Side-chain changes in a minibinder against a Dabb family protein

The target is a Dabb family protein from a Planctomycetota bacterium: MSLEPFHHIVLFRVREGITLERVRRAREALAALVETLPGVRDFTVTENIAKEHDGYKLALISSFEDKRAYDIFARHPESMAVLEEFMSEVAEDHLVVQGSGS

The starting binder is a 79-residue minibinder: SIEELYERLEKDKKDEVKKDGFKDIEKLLFLTILKKDGKDYVLAVFRVKDDGETKIVLYQYELDEDNKLKEKVLQLVVN

Modelled complex:
Amino acid sequence: MSLEPFHHIVLFRVREGITLERVRRAREALAALVETLPGVRDFTVTENIAKEHDGYKLALISSFEDKRAYDIFARHPESMAVLEEFMSEVAEDHLVVQGSGS
Amino acid sequence: SIEELYERLEKDKKDEVKKDGFKDIEKLLFLTILKKDGKDYVLAVFRVKDDGETKIVLYQYELDEDNKLKEKVLQLVVN
């Protein structure tokens, strides 16, 4: 049995005018969902503290006990709905970094 | 302080990228501090060039009490 943690990190460029409160609501909706899902290890939304960067102000930083746990989250209708709403309202674009890593 | 950590990470990350075989950091994309189970971690994402190819590399390190890099706990590479 391969129990290799799977990491899913998404960097977001944020549309102008989006408040931290809007971001908090989205994070809370996802957090509430993941409490009902198996195998979630880490799940947080955090800000970029780099002085100079390519405009990615926020990141979702998540990890799962294995790839199957990530797949359950990724294909869950509520996850898709919350993330789609976030993408349409908050994110200007995004960059995904994911895998099992070391 | 956060400022001291940031300056050290920019300097130290160039060396780490070269150790991993990537030749040039093009840009630091993201930097953050994560706290879990009483420990601090730094997560940094870079865009690098490797023989003309652009790659995205993510590093995560545990930090010591002085905010110096301890152990690399994660590395992801995306082409």

The site spans several target strands, which present H7, I9, L11, D42, T46, I61 and L95 to G99, and an adjoining loop from N48 to Y56. The binder faces it with four strands and a helix, its first strand running alongside target T46 to A50.

Every structure and outcome here is computed, and none comes from a binding measurement. Each step is compared with the parent sequence, the best design so far, and its changes are carried forward only where stated.

Step 1. In the binder's first strand, L28 touches target A50, while F30 lies against target L11, T46, E47, N48, Y56, L58 and A59. What consequence do L28->F and F30->Q have for predicted binding?

Result: Predicted binding becomes much weaker, and the binder can no longer be placed reliably. Polar glutamine probably suits this largely hydrophobic pocket poorly, though the step does not separate the two changes.

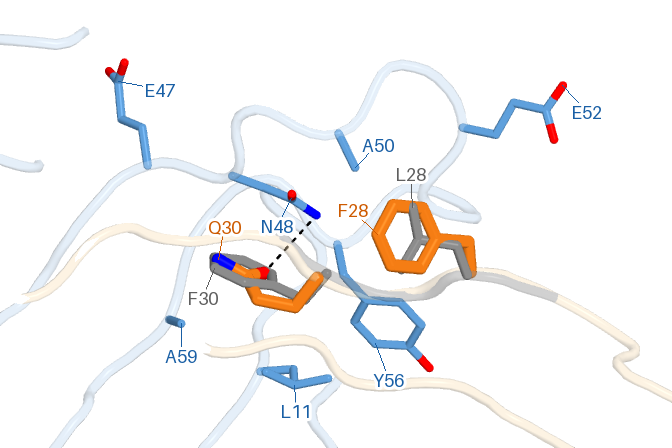
F30->Q and L28->F, with old side chains in gray, new ones in orange, and target L11, E47, N48, A50, E52, Y56 and A59 in blue. Dashes in these pictures mark polar contacts in a single prediction; the text goes by what most predictions agree on, which may be fewer bonds.

Step 2. Binder K27 rests on target H53 and D54. Binder L31 makes backbone hydrogen bonds to target N48 and I49 and touches I49 and A50. Do K27->L and L31->S reduce predicted binding?

Result: Yes, they are predicted to reduce it greatly. S31 only grazes the target, L27 meets target A50, and binder L28 takes over L29's hydrogen bond to target N48. The strand seems to slip out of register, and either change could be responsible.

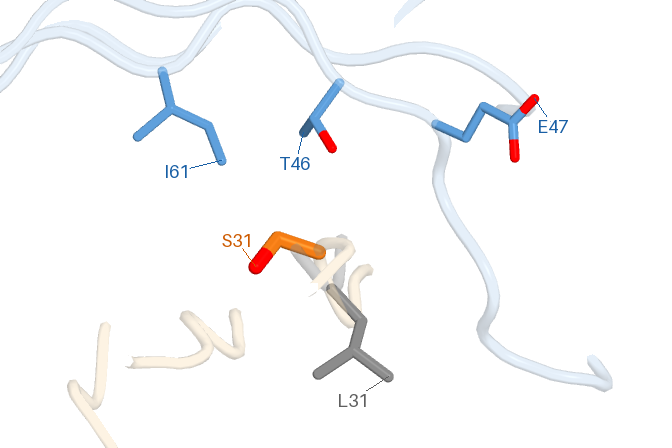
L31->S, with the old binder laid onto the new pose, beside target T46, E47 and I61.

Step 3. Binder F30 occupies the pocket around target L11 and A59. What would you expect F30->N alone to do to binding strength?

Result: It is expected to weaken it severely. No dependable bound arrangement emerges. This isolates position 30 and suggests that a small polar amide cannot replace the ring's nonpolar bulk.

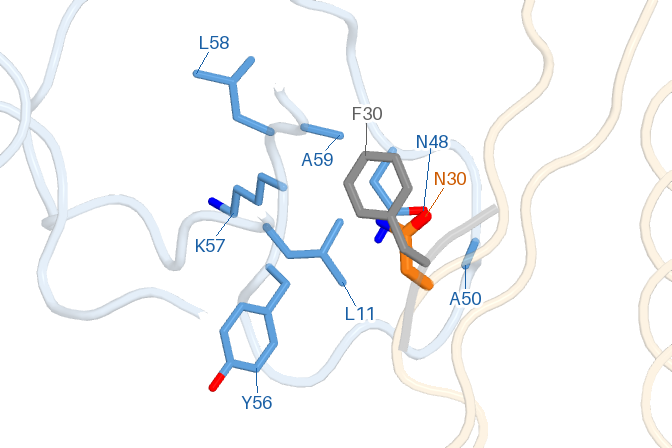
F30->N among target L11, N48, A50, Y56, K57, L58 and A59.

Step 4. Binder D66 sits in a loop with no lasting target contact. Suppose D66->N is introduced: what happens to predicted binding?

Result: Little change is predicted. N66 also stays off the target, so this charge seems unimportant. Binder Y6 gains hydrogen bonds to the backbone of target I49 and A50, without evident benefit.

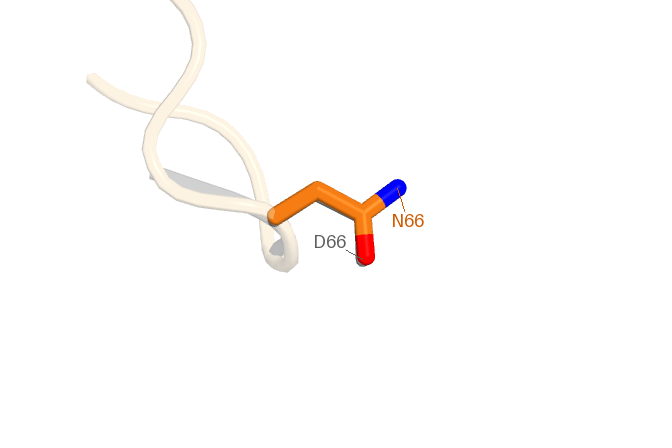
D66->N, with no target residue near enough to draw.

Step 5. In the first strand, binder I33 touches target I49, and binder K36 forms a salt bridge with target D42, close to the target's positive R41. Is predicted binding impaired by I33->A and K36->R?

Result: No, it is predicted to be preserved. A33 only brushes target T46 and I49, while R36 keeps the salt bridge. Arginine apparently stands in for lysine, and bulk at position 33 seems dispensable.

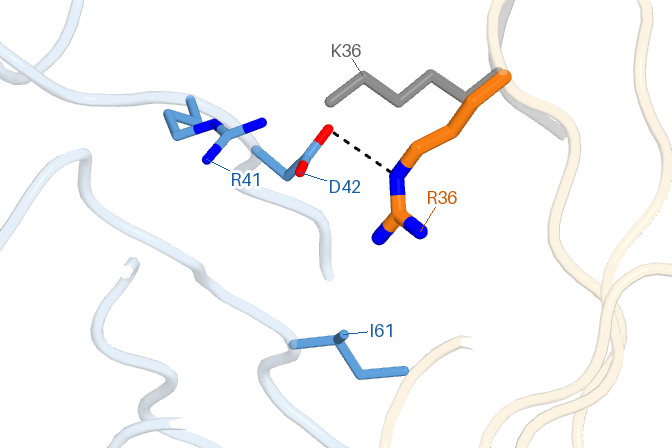
K36->R beside target R41, D42 and I61.

Step 6. Binder F30 fills its pocket, and R47, in the second strand, forms a salt bridge with target D54. What consequence do F30->S and R47->N have for predicted binding?

Result: Modelled binding becomes far weaker, with no trustworthy placement of the binder. Given step 3, losing the ring could be enough, so the cost of changing R47 is unclear.

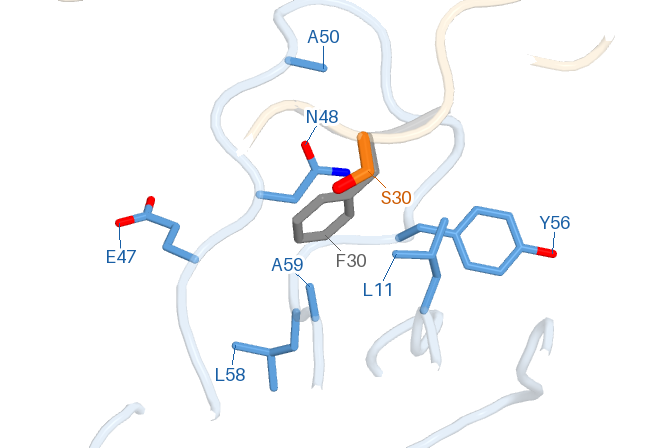
F30->S among target L11, E47, N48, A50, Y56, L58 and A59.

Step 7. On the binder's helix, Y6 touches target A50 and K51 and hydrogen-bonds to the backbone of K51 and E52. Binder E7 just reaches target K51. Do Y6->W and E7->Q reduce predicted binding?

Result: No, predicted binding holds. Neither new residue keeps a steady contact, although binder I2 now meets target I49. The tyrosine's hydrogen bonds appear expendable.

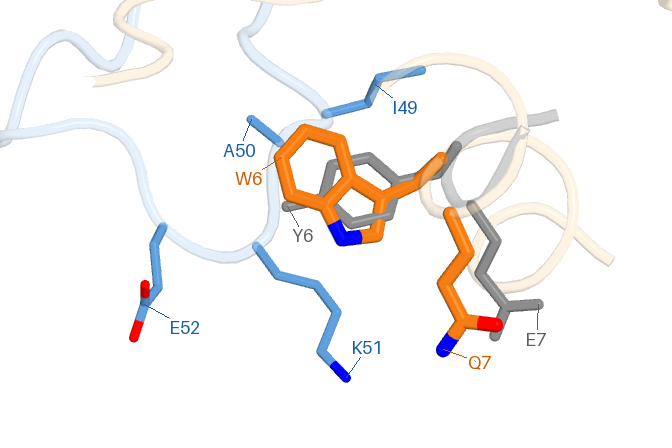
Y6->W and E7->Q near target I49, A50, K51 and E52.

Step 8. Binder L69 lies in a loop and has no regular contact with the target. What would you expect L69->P to do to binding, if anything?

Result: It is predicted to strengthen it, and L69->P joins the parent sequence. P69 makes no steady contact either, so its contacts do not explain the gain. Proline restricts the backbone and may stiffen the loop in a useful shape.

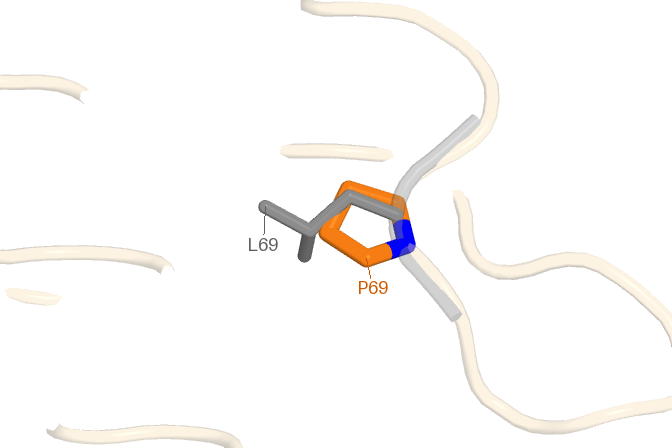
L69->P, with no target residue close enough to show.

Step 9. In the new parent sequence, helix residue L9 stays off the target, while E10 touches target A50 and hydrogen-bonds to the backbone of K51. Suppose L9->I and E10->I are introduced: what happens to predicted binding?

Result: It weakens in the prediction. Neither isoleucine engages the target, and binder Y6 shifts from target I49 to A50 and K51. The lost E10 contacts may matter, or two beta-branched residues may suit the helix less well.

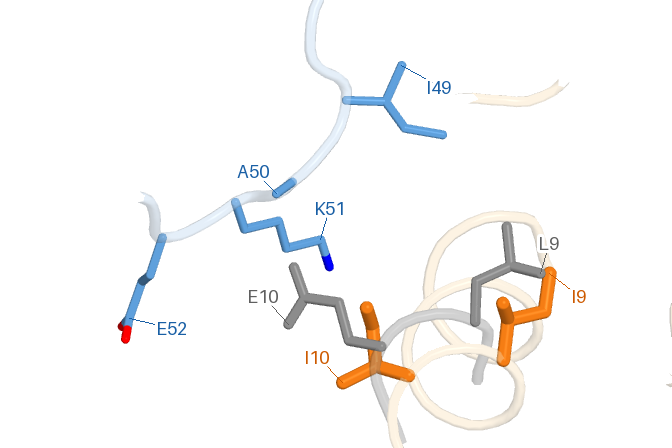
L9->I and E10->I near target I49, A50, K51 and E52.

Step 10. Binder R47 pairs with target D54, and L76, in the fourth strand, lies on target V97, Q98 and G99. Is predicted binding impaired by R47->E and L76->F?

Result: Yes, heavily impaired, as modelled. Binder E47 loses the salt bridge, though binder K27 forms one with D54. F76 touches target H7, V97, G99 and S100, but binder V78 leaves V97 and binder Q75 loses its backbone hydrogen bond to target S102. Repulsion from D54 and a ring that displaces the fourth strand are both plausible causes.

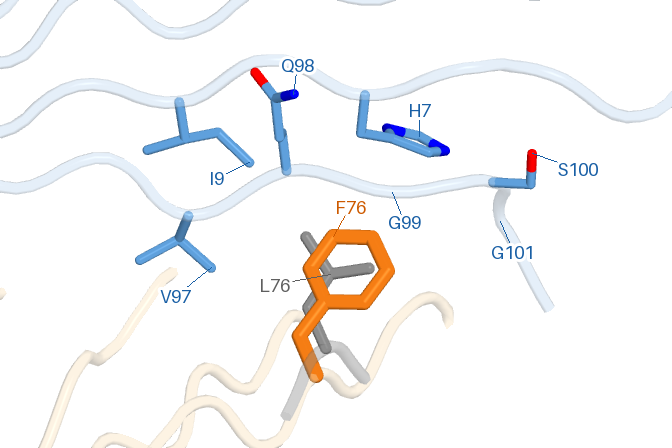
L76->F beside target H7, I9 and V97 to G101.

Step 11. Binder L28 touches target A50, and L43, in the second strand, touches target I61. What consequence do L28->F and L43->I have for predicted binding?

Result: Computed binding becomes weaker. F28 leaves A50 and merely skims target E52, H53 and D54. I43 still meets I61, but binder L34 loses that contact, and binder F30 loses target T46. Packing seems to loosen, through either change or both.

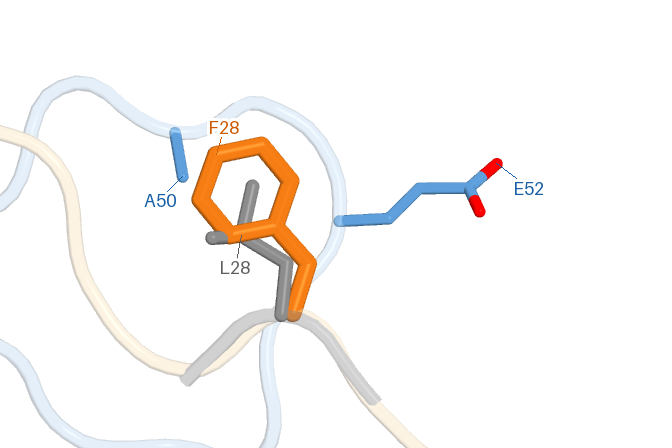
L28->F near target A50 and E52.

Step 12. Binder E10 and L28 both touch target A50, and E10 also hydrogen-bonds to the backbone of target K51. Do E10->D and L28->Y reduce predicted binding?

Result: Yes, a reduction is predicted. D10 loses steady contact, and Y28 only grazes target E52 to D54. Aspartate may be too short to reach K51. That would agree with step 9, although neither step changes E10 alone.

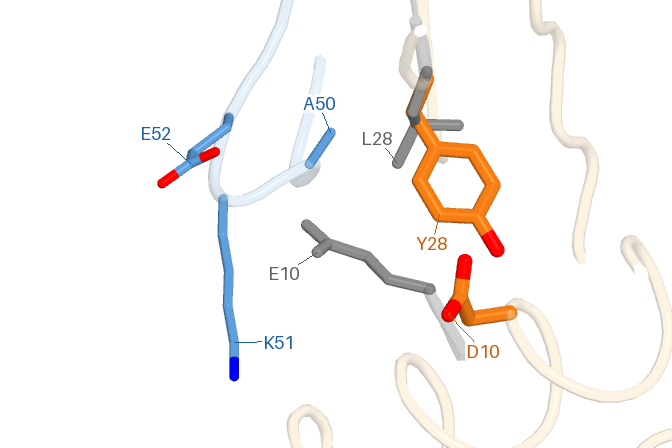
L28->Y and E10->D near target A50, K51 and E52.

Step 13. Binder K13, on the helix, has no steady target contact. Binder T32, in the first strand, rests on target T46 and hydrogen-bonds to it and to the backbone of target E47. What would you expect K13->M and T32->Q to do to binding?

Result: They are predicted to strengthen it, and both enter the parent sequence. M13 stays off the target, Q32 keeps threonine's contacts, and binder F30 loses touch with target T46 and Y56. These contacts do not account for the gain. Glutamine may hydrogen-bond with better geometry, or methionine may stabilize the helix.

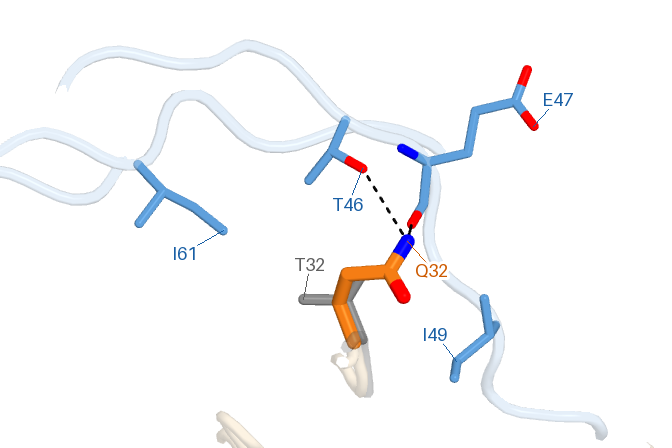
T32->Q beside target T46, E47, I49 and I61.

Step 14. Binder L31 bonds through its backbone to target N48 and I49 and lies against I49 and A50. Binder L74, in the fourth strand, touches target H7. Suppose L31->F and L74->M are introduced: what happens to predicted binding?

Result: Hardly any change is predicted. Both positions keep their contacts, and binder Q32 adds one with target I49. Unlike the serine in step 2, phenylalanine remains large and hydrophobic, which may help hold the strand in register.

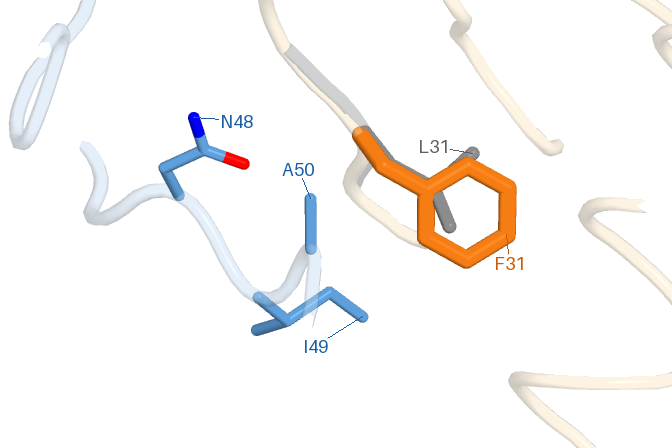
L31->F beside target N48, I49 and A50.

Step 15. Binder L34, in the first strand, leans on target I61. Is predicted binding impaired by L34->N?

Result: No, modelled binding is preserved. N34 gives up the contact, while binder F30 regains target T46 and binder I33 meets target I49. Either the lost contact is minor or these gains offset it.

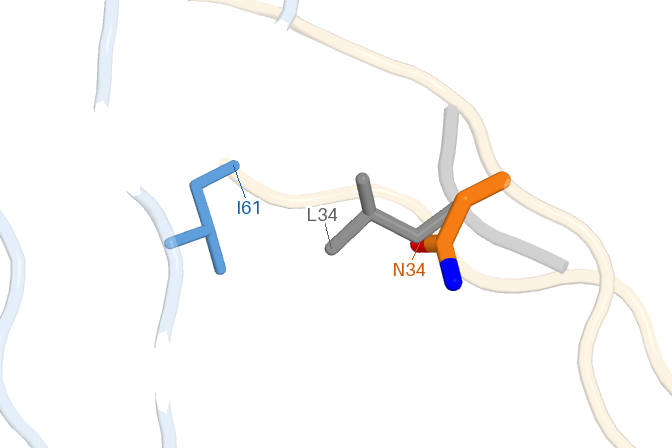
L34->N near target I61.

Step 16. In the parent sequence, helix residue Y6 touches target I49. What consequence does Y6->I have for predicted binding?

Result: Essentially none; predicted binding is about the same. I6 keeps the contact, and binder Q32 and I33 also settle against I49. A nonpolar side chain seems sufficient here, without a ring or hydroxyl.

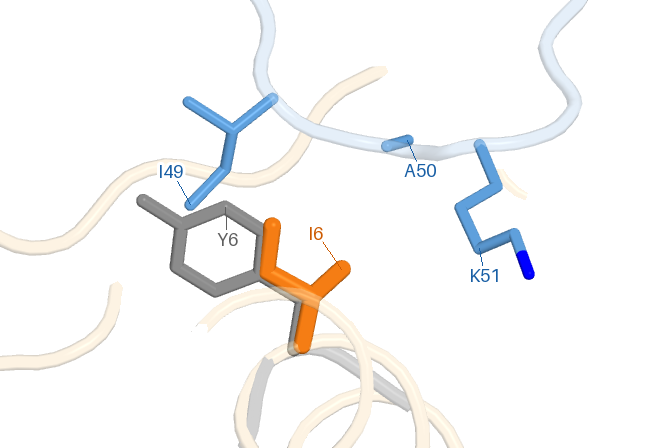
Y6->I near target I49, A50 and K51.

Step 17. Binder K27 lies against target D54, and binder L28 against target A50. Do K27->R and L28->F reduce predicted binding?

Result: No, computed binding holds. R27 adds a salt bridge with D54, and F28 stays on A50, though binder F30 loses target L58. A ring at position 28 can therefore be accommodated. The contrast with step 11 may reflect the accompanying change or the different parent sequence.

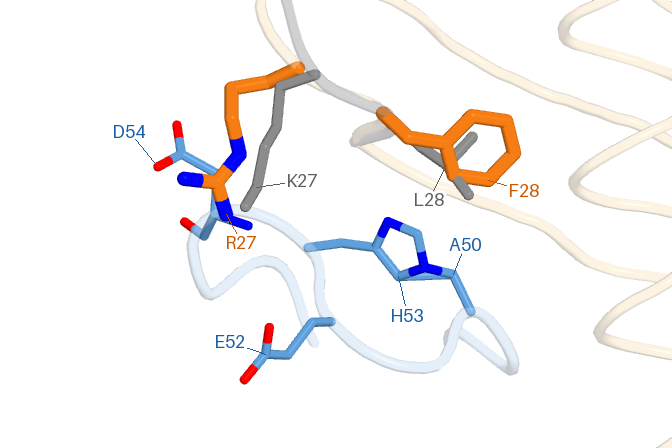
K27->R and L28->F near target A50, E52, H53 and D54.

Step 18. Binder K36 forms a salt bridge with target D42 while sitting near the like charge of target R41. What would you expect K36->Q to do to binding?

Result: Next to nothing is predicted. Q36 still touches D42, but both the salt bridge and the repulsion are gone, and the two losses may roughly cancel.

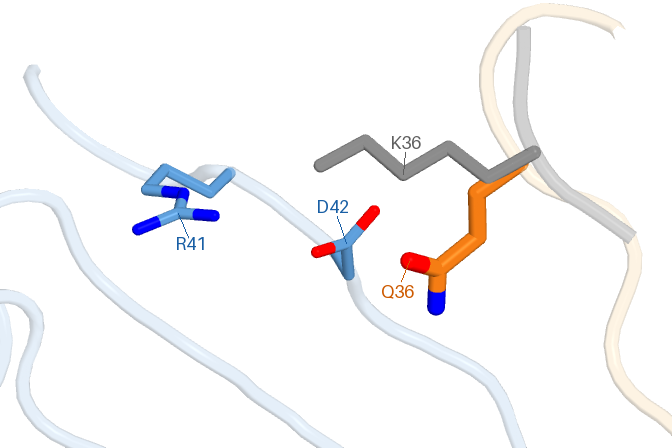
K36->Q beside target R41 and D42.

The best design overall comes from step 13 and carries K13->M, T32->Q and L69->P. It is predicted to bind better than the starting binder, and its interface is modelled with confidence.

Its sequence is: SIEELYERLEKDMKDEVKKDGFKDIEKLLFLQILKKDGKDYVLAVFRVKDDGETKIVLYQYELDEDNKPKEKVLQLVVN

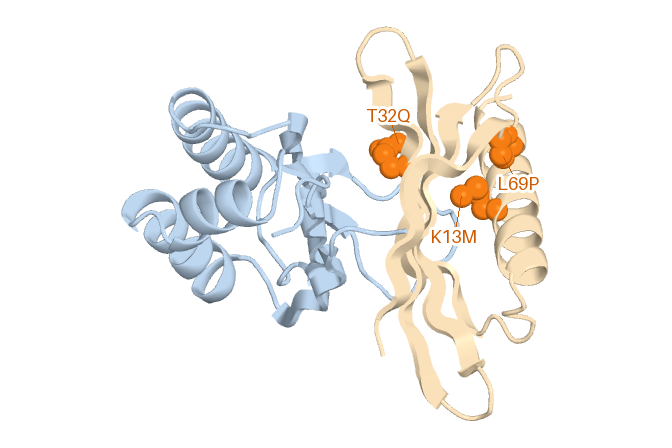
The whole final complex, with the target in pale blue, the binder in pale orange and side chains that differ from the start as orange spheres.

Against this target, the predictions favor a first strand whose backbone, at binder positions 29 and 31, hydrogen-bonds to target N48 and I49. Their clearest preference is for binder F30, seated against target L11, L58 and A59. Beside it they favor a large hydrophobic residue, leucine or phenylalanine, at 31, and a side chain at 32 that hydrogen-bonds to target T46 and E47. The predicted gains come from glutamine at 32 together with methionine at 13, and from proline in the loop at 69.

The predictions also favor keeping binder E10 by the target loop, R47 opposite target D54, and L76 on target V97 to G99, though that evidence comes from paired changes. Binder V45, I56, L58 and V78 supply further nonpolar contacts but are untested. Positions 6, 33, 34, 36 and 74 tolerate the replacements tried, while rings at 28 give mixed results. The main things to avoid are a polar residue at 30, leucine at 27 combined with serine at 31, and a negative charge at 47 combined with a bulky ring at 76.